# Fitting a helical minibinder to a DUF35 domain

How do you cover a greasy patch of protein without stranding the polar groups around it? That is the problem at this site on a DUF35 domain-containing protein from Pseudomonadota, where strands and loops mix hydrophobic side chains with arginines and exposed backbone.

The target sequence: MSGTAPTPASAAADWTTGHEALLYEACSACGQRSYFRRGFCPRCGASPVAVHVSQRKGTVYAVTIVARAPTPEWQALAPYPLLLVDLDAGPRVMAHGTAGLAIGDRVQIGFLRLGGQLIPRAEPISQEDEEASP

The starting 71-residue minibinder: SDFEEFLREILEKLLKQVKDRMSREEMEKLADEFFDSFIEFMGMDPENEEEYREIYEKAYKEALEKVEKDD

Predicted complex (target, then binder):
Amino acid sequence: MSGTAPTPASAAADWTTGHEALLYEACSACGQRSYFRRGFCPRCGASPVAVHVSQRKGTVYAVTIVARAPTPEWQALAPYPLLLVDLDAGPRVMAHGTAGLAIGDRVQIGFLRLGGQLIPRAEPISQEDEEASP
Amino acid sequence: SDFEEFLREILEKLLKQVKDRMSREEMEKLADEFFDSFIEFMGMDPENEEEYREIYEKAYKEALEKVEKDD
């Protein structure tokens, strides 16, 4: 309720535009959290939805391996894990992983700069990072 | 296509890991969310989304059939 901290109208100010942030939408009507930016709740249709900045802590939900990437920059990193991560506040998001991550592992999503682009990358979370300010 | 085969391969691995924990409806929803996230993650042109979605739907069907038959 009092989570109206200034998530500014810069809703496009996230990793896709070069900012080290991961945003998500939250529906106050039904509680749905969603990563994909729609401007309305995909579950109940309510609008507007609130935009929040994730703390990027979460749990690995699924792991796959990318052996052939669609661009030369990403191919240079292959093979690499590609993850779905359940963020603590919701929702489920995609990120690169580090080798050895498995389902159930606790992670912190950081960012890696590759070829002029910023990429979300999950790493195992330390106990200090877990206890750091939310 | 190379893109279709890429999607099918990663979807097979994804579905194999969750098939024992999810219903078919849940897997389909997960795969849809995965694809939407993937489009944004890779910086793909949203004007081509319908074309990519058709390719995704073929890849998903084939991946699901493969995972269920290997059961």
């Amino acid at each position: 309720m009092s989570g109206t901290a200034p998530t500014p109208a810069s809703a496009a100010a996230d990793w896709t535009t070069g900012h080290e942030a991961l945003l998500y939408e939250a529906c106050s009507a039904c509680g749905q959290r969603s990563y994909f930016r729609r401007g309305f709740c995909p579950r109940c249709g309510a609008s507007p939805v609130a935009v929040h900045v994730s703390q990027r802590k979460g749990t690995v939900y699924a792991v796959t391996i990318v052996a052939r990437a669609p661009t030369p920059e990403w191919q240079a990193l292959a093979p690499y894990p590609l993850l779905l991560v359940d963020l603590d506040a919701g929702p489920r998001v995609m990120a690169h992983g580090t080798a050895g991550l498995a389902i159930g592992d606790r992670v912190q999503i950081g960012f890696l700069r590759l070829g002029g682009q910023l990429i979300p990358r999950a790493e195992p979370i330390s106990q200090e990072d877990e206890e750091a300010s939310p | 296509s190379d893109f279709e085969e890429f999607l099918r391969e990663i979807l097979e691995k994804l579905l194999k890991q969750v098939k024992d924990r999810m219903s078919r409806e849940e897997m389909e929803k997960l795969a849809d969310e995965f694809f939407d996230s993937f489009i944004e993650f890779m910086g793909m042109d949203p004007e081509n989304e319908e074309e990519y979605r058709e390719i995704y739907e073929k890849a998903y069907k084939e991946a699901l059939e493969k995972v269920e038959k290997d059961d």

All structures and outcomes here are model predictions, and none has been checked by experiment.

The binder's first helix runs along the target from Val63 to Pro70, while its second lies across target Leu82, Leu84 and Met94. Each mutant is made from the best design so far, called the parent, and compared with it.

Mutant 1. Changing leucine 14 to lysine gives a design predicted to bind worse than the parent. Leu14, in the first helix, rests against target Leu84, whereas the lysine mutant cannot be placed on the target with confidence. A charge is probably unwelcome beside this hydrophobic surface, and the parent stays.

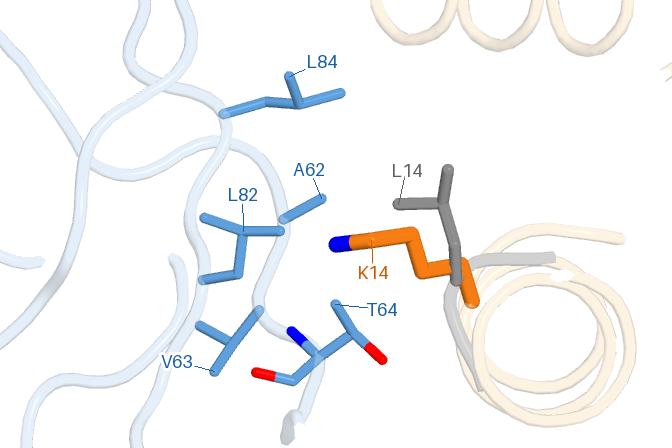
Leucine 14 to lysine, overlaid on the parent's pose near target Ala62, Leu82 and Leu84, with the old side chain gray, the new one orange and the target's residues blue. These views use one predicted model apiece and draw its polar contacts as dashes; a bond that most other predictions lack is treated as absent in the text.

Mutant 2. The edit is serine 37 to histidine, and the predicted verdict is strongly stabilizing for binding. In the second helix, serine touches only target Met94. Histidine also reaches target Tyr35, Phe36, Leu84 and Val93, and hydrogen-bonds to the backbone of Arg92. The ring seems to fill empty space while satisfying a polar group there. His37 is carried forward.

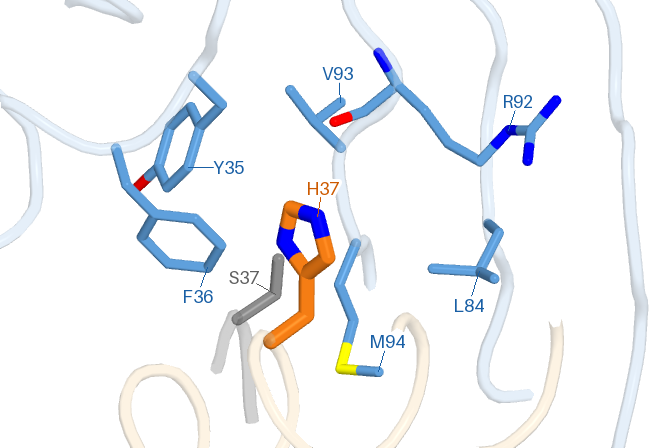
Serine 37 to histidine, among target Tyr35, Phe36, Leu84, Arg92, Val93 and Met94.

Mutant 3. Arginine 21 to valine, leucine 30 to isoleucine and glutamate 40 to valine are together expected to make the binder far less potent. Position 21, in a loop, loses its hydrogen bond to the backbone of target Tyr61, and position 30 slips off that same tyrosine. Position 40 gives up a hydrogen bond to target Tyr35, though the valine contacts Trp15 and Phe36. The missing bonds may matter, but no single edit can be blamed, and none is kept.

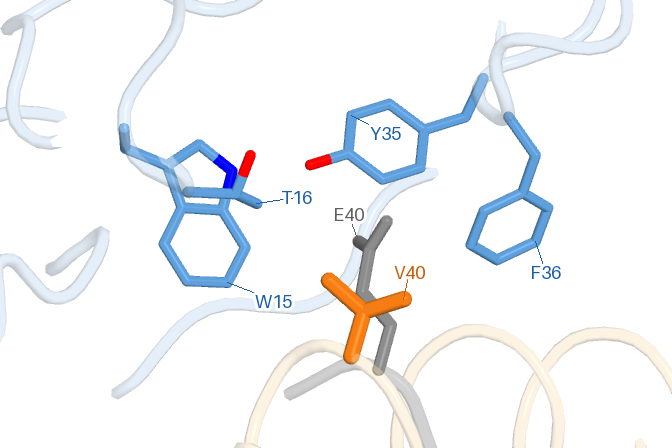
Glutamate 40 to valine, beside target Trp15, Thr16, Tyr35 and Phe36.

Mutant 4. For leucine 14 to methionine, the prediction is an improvement. In this parent, leucine only grazes target Ala62, Val63 and Thr64, while methionine settles against Ala62. Its longer, unbranched chain plausibly reaches the strand more easily, without bringing the charge that lysine does. Met14 joins the parent.

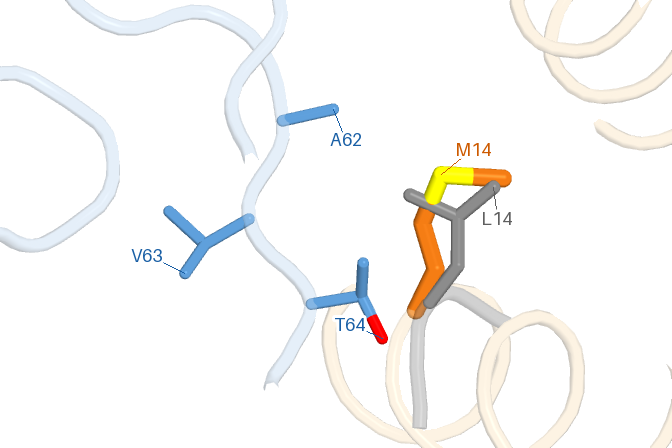
Leucine 14 to methionine, beside target Ala62, Val63 and Thr64.

Mutant 5. With glutamate 9 to aspartate, lysine 13 to isoleucine and histidine 37 to methionine, modelled binding is far worse than the parent's. Position 9 has no lasting target contact either way, and Ile13 keeps target Ile65 while adding Thr64. Met37 retains most of histidine's neighbours but loses target Tyr35 and the hydrogen bond to the Arg92 backbone. That loss is a reasonable suspect, although the edits are not separated. All three are dropped.

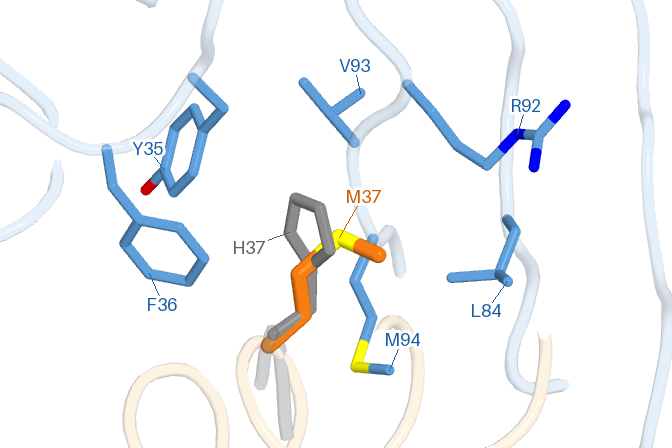
Histidine 37 to methionine, among target Tyr35, Phe36, Leu84, Arg92, Val93 and Met94.

Mutant 6. Phenylalanine 34 to valine is computed to be strongly destabilizing for binding. From the second helix, the ring spans target Thr64, Leu82, Leu84 and Met94. Valine reaches only the last two, and binder Ile10 and Met14 lose contacts as well. A small side chain apparently leaves too much of this surface uncovered, so Phe34 stays.

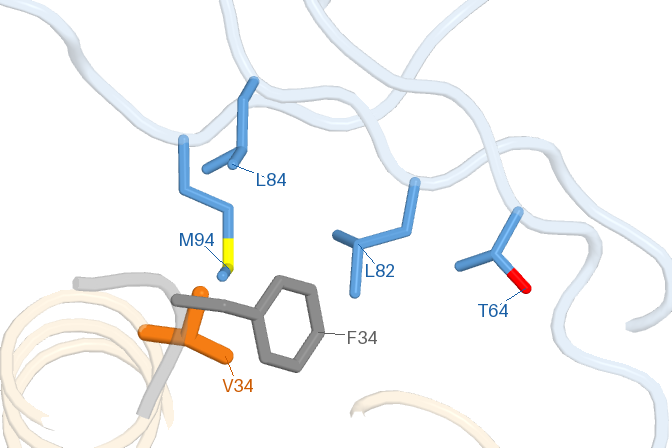
Phenylalanine 34 to valine, against target Thr64, Leu82, Leu84 and Met94.

Mutant 7. Glutamate 33 to alanine is predicted to leave the binder much less potent. The glutamate, in the second helix, lies against target Arg92 and forms a salt bridge with it. Alanine does neither and merely brushes target Phe36. New contacts elsewhere do not seem to repay the lost charge pair, and the parent is unchanged.

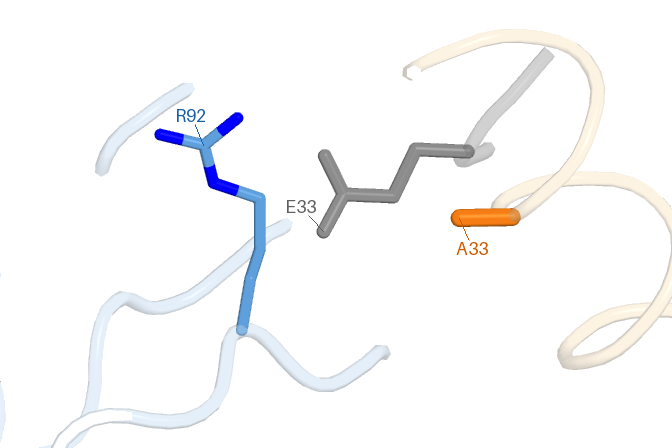
Glutamate 33 to alanine, next to target Arg92.

Mutant 8. Phenylalanine 41 to lysine amounts to a large predicted setback. This second-helix ring nestles among target Trp15, Leu82, Met94, Ala95, His96, Ile119 and Pro120. With lysine, no reliable binding arrangement emerges. Burying a charge in such a largely nonpolar pocket is probably costly, as is losing the ring. Phe41 remains.

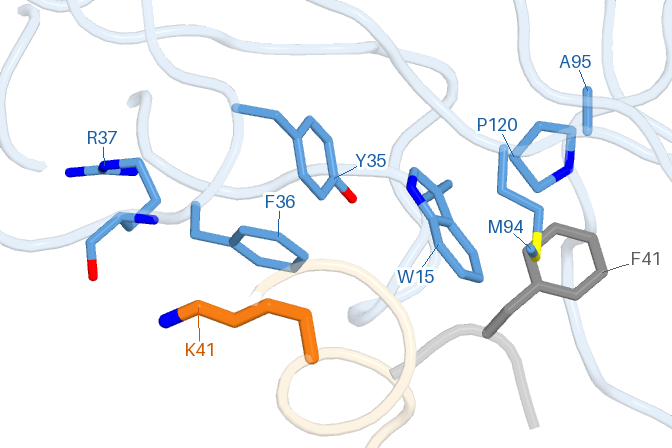
Phenylalanine 41 to lysine, overlaid on the parent's pose near target Trp15, Met94, Ala95 and Pro120.

Mutant 9. The isoleucine 10 to tyrosine mutant is predicted to bind far worse than the parent. In the first helix, Ile10 contacts target Thr64 and Val66, with a backbone hydrogen bond to Thr64. Tyrosine loses that bond but keeps both neighbours, and it reaches target Leu82 and bonds to its backbone. Meanwhile, binder Met14, Glu33 and Phe34 each lose a contact, suggesting that the bulky ring unsettles the wider interface. The edit is discarded.

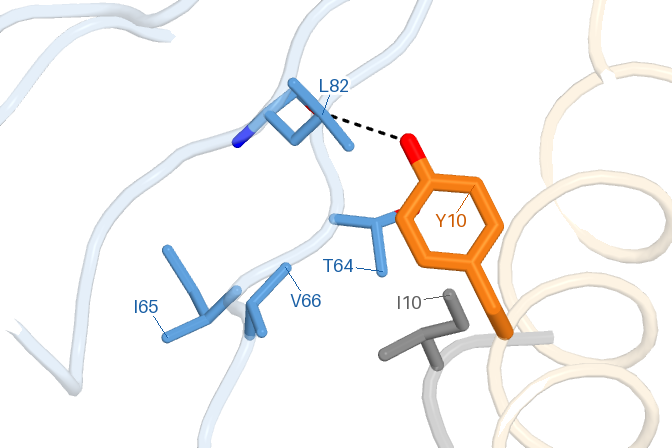
Isoleucine 10 to tyrosine, near target Thr64, Ile65, Val66 and Leu82.

Mutant 10. The edits are isoleucine 10 to valine, phenylalanine 38 to tyrosine and glutamate 49 to leucine, and the computed verdict is stabilizing for binding. Val10 preserves isoleucine's contacts, Tyr38 touches target Met94 as well as Leu82, and position 49, in the third helix, has no persistent target contact before or after. Elsewhere, binder Glu5 gains a salt bridge to target Arg68, and binder Lys13 a hydrogen bond to the backbone of target Ile65. The credit cannot be divided, and all three edits are carried forward.

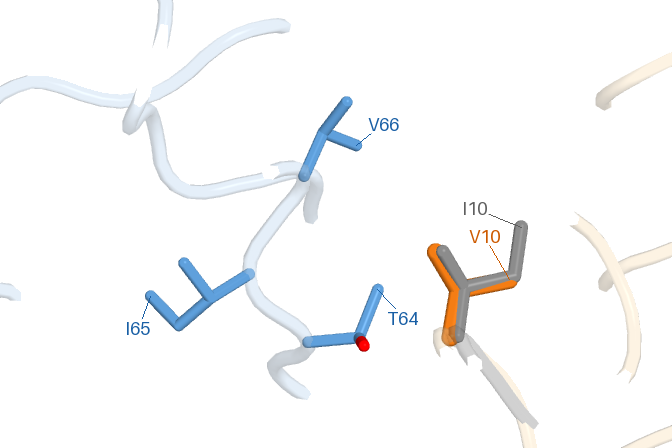
Isoleucine 10 to valine, beside target Thr64, Ile65 and Val66.

Mutant 11. Glutamate 5 to methionine, glutamate 9 to aspartate and phenylalanine 41 to glutamate are expected to render the binder far less potent. Both salt bridges to target Arg68 disappear. Glu41 finds hydrogen bonds to target His96 and Gln117 but abandons much of the pocket, including Trp15, Trp74 and Leu82. This fits the result with lysine at 41, though the other edits may contribute. The parent stands.

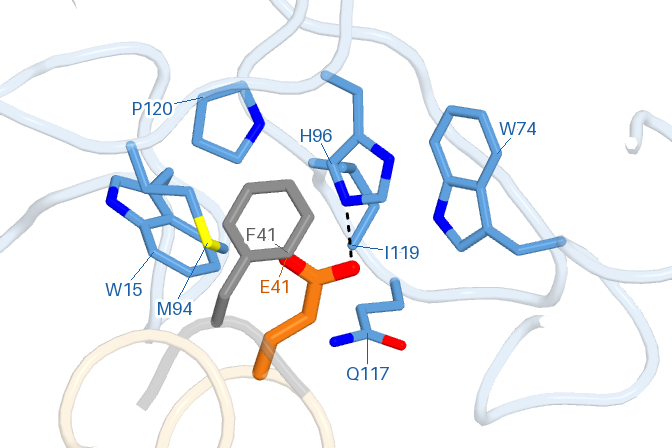
Phenylalanine 41 to glutamate, among target Trp15, Trp74, Met94, His96 and Gln117.

Mutant 12. For arginine 21 to serine, the prediction is a neutral change. In this parent the loop arginine only skims target Tyr61 and Ile103, so there is presumably little to lose when serine makes no regular contact. Arg21 is retained.

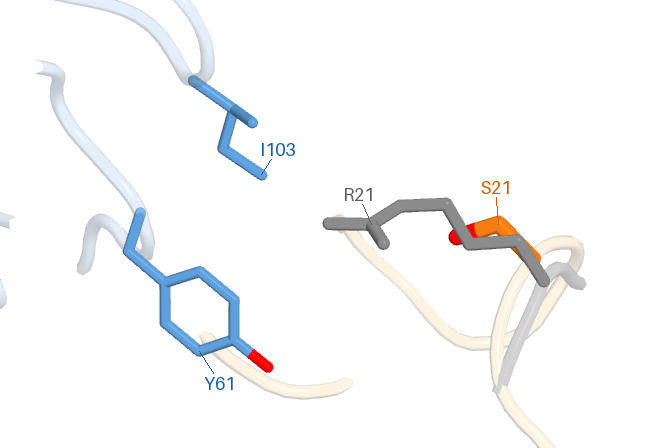
Arginine 21 to serine, near target Tyr61 and Ile103.

Mutant 13. With glutamate 9 to aspartate alone, the mutant is modelled to bind about as well as the parent. The shorter side chain loses its salt bridge to target Arg68, and binder Lys13 loses its hydrogen bond to target Ile65. These links appear dispensable, perhaps because binder Glu5 still pairs with the arginine. This also points suspicion toward the other edits in mutants 5 and 11. Glu9 stays.

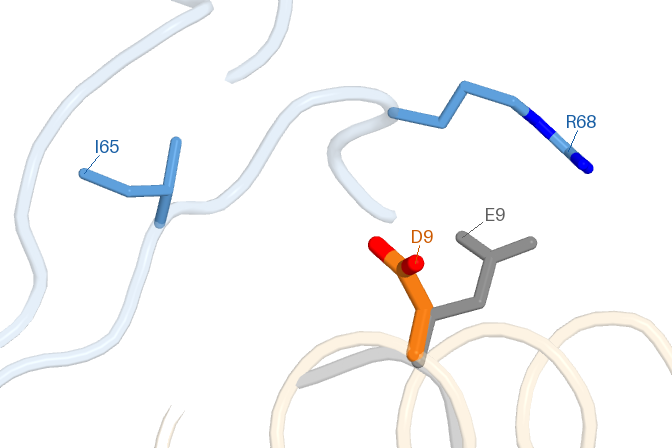
Glutamate 9 to aspartate, near target Ile65 and Arg68.

Mutant 14. Returning methionine 14 to leucine is computed to be destabilizing for binding. Firm contact with target Ala62 gives way to glancing touches, and binder Val10 and Lys13 lose contacts along target Thr64 to Val66. The preference seen in mutant 4 thus holds in a second background, and Met14 is kept.

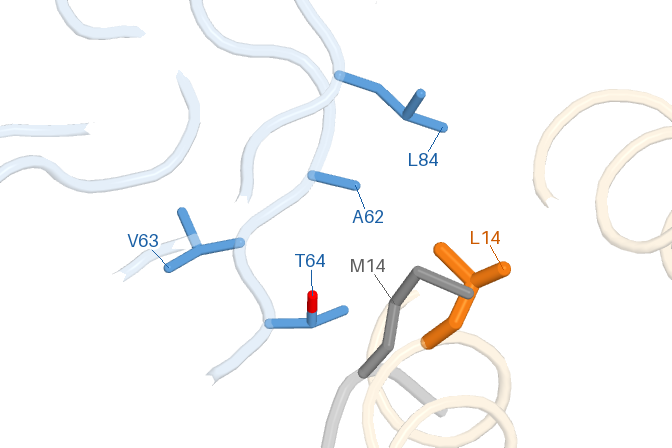
Methionine 14 to leucine, beside target Ala62, Val63, Thr64 and Leu84.

Mutant 15. Glutamate 9 to glutamine, leucine 30 to isoleucine and histidine 37 to glutamate are predicted to make the binder much less potent. In the parent, Glu9 pairs with target Arg68, Leu30 covers target Tyr61 and Ala62, and His37 fills its niche by target Tyr35 and Met94. The mutant's placement is too uncertain to read new contacts. A negative charge in that niche is a plausible cause, but Ile30 also appears in mutant 3 and cannot be cleared. None of the edits is adopted.

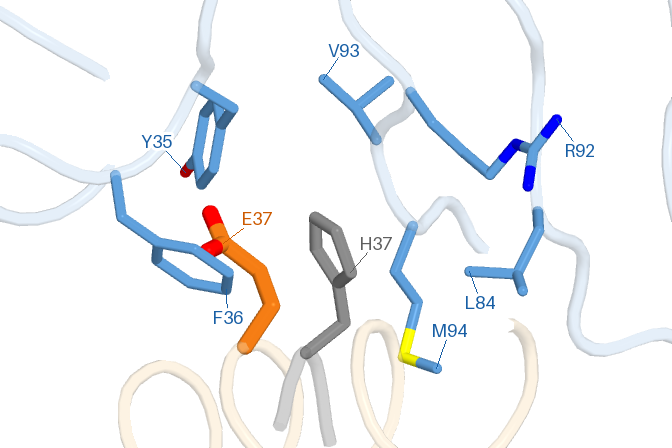
Histidine 37 to glutamate, overlaid on the parent's pose among target Tyr35, Phe36, Leu84, Arg92, Val93 and Met94.

Mutant 16. Glutamate 33 to lysine comes out as a large predicted setback. The salt bridge and packing with target Arg92 vanish, leaving faint contact with target Phe36, and binder Glu9 and Val10 lose contacts too. Like charges may repel, but alanine also fares badly here, so losing the acidic partner is the simpler explanation. Glu33 remains.

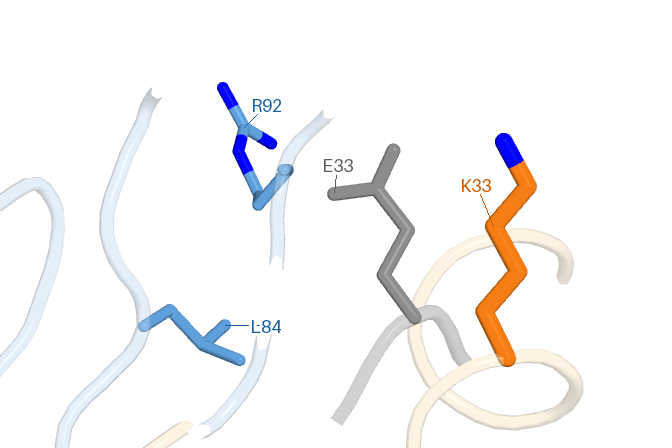
Glutamate 33 to lysine, near target Leu84 and Arg92.

The best design overall is mutant 10, which differs from the start by Val10, Met14, His37, Tyr38 and Leu49. It is predicted to bind far better than the starting design, with a confidently modelled interface.

Its sequence: SDFEEFLREVLEKMLKQVKDRMSREEMEKLADEFFDHYIEFMGMDPENLEEYREIYEKAYKEALEKVEKDD

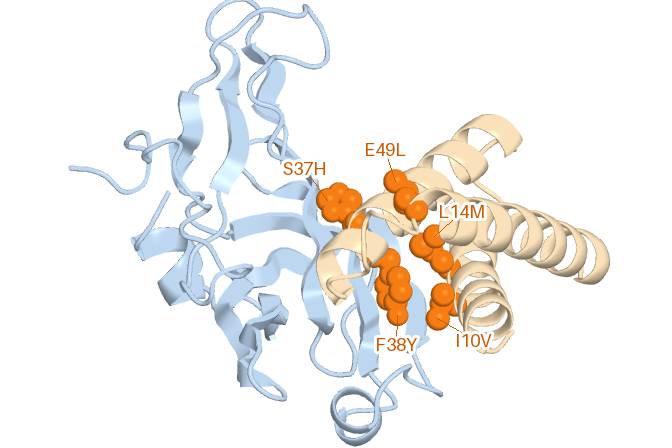
The whole final complex, with the target pale blue, the binder pale orange and the side chains that differ from the start as orange spheres.

So what does this target want from a binder? The predictions favor a second helix with aromatic rings at 34 and 41, covering target Leu82 and Met94 and filling the pocket by Trp15. They favor histidine at 37, which combines broad packing with a hydrogen bond to the target's backbone, and glutamate at 33 to pair with target Arg92. On the first helix, they favor methionine at 14 and a compact hydrophobic residue, valine or isoleucine, at 10. Binder positions 9 and 21 look more forgiving, at least toward aspartate and serine respectively.

The same predictions argue against a charge at 14 or 41, a small side chain at 34, a bulky ring at 10 and loss of the acid at 33. Replacing His37 with methionine or glutamate also looks risky, though that evidence comes only from combined edits.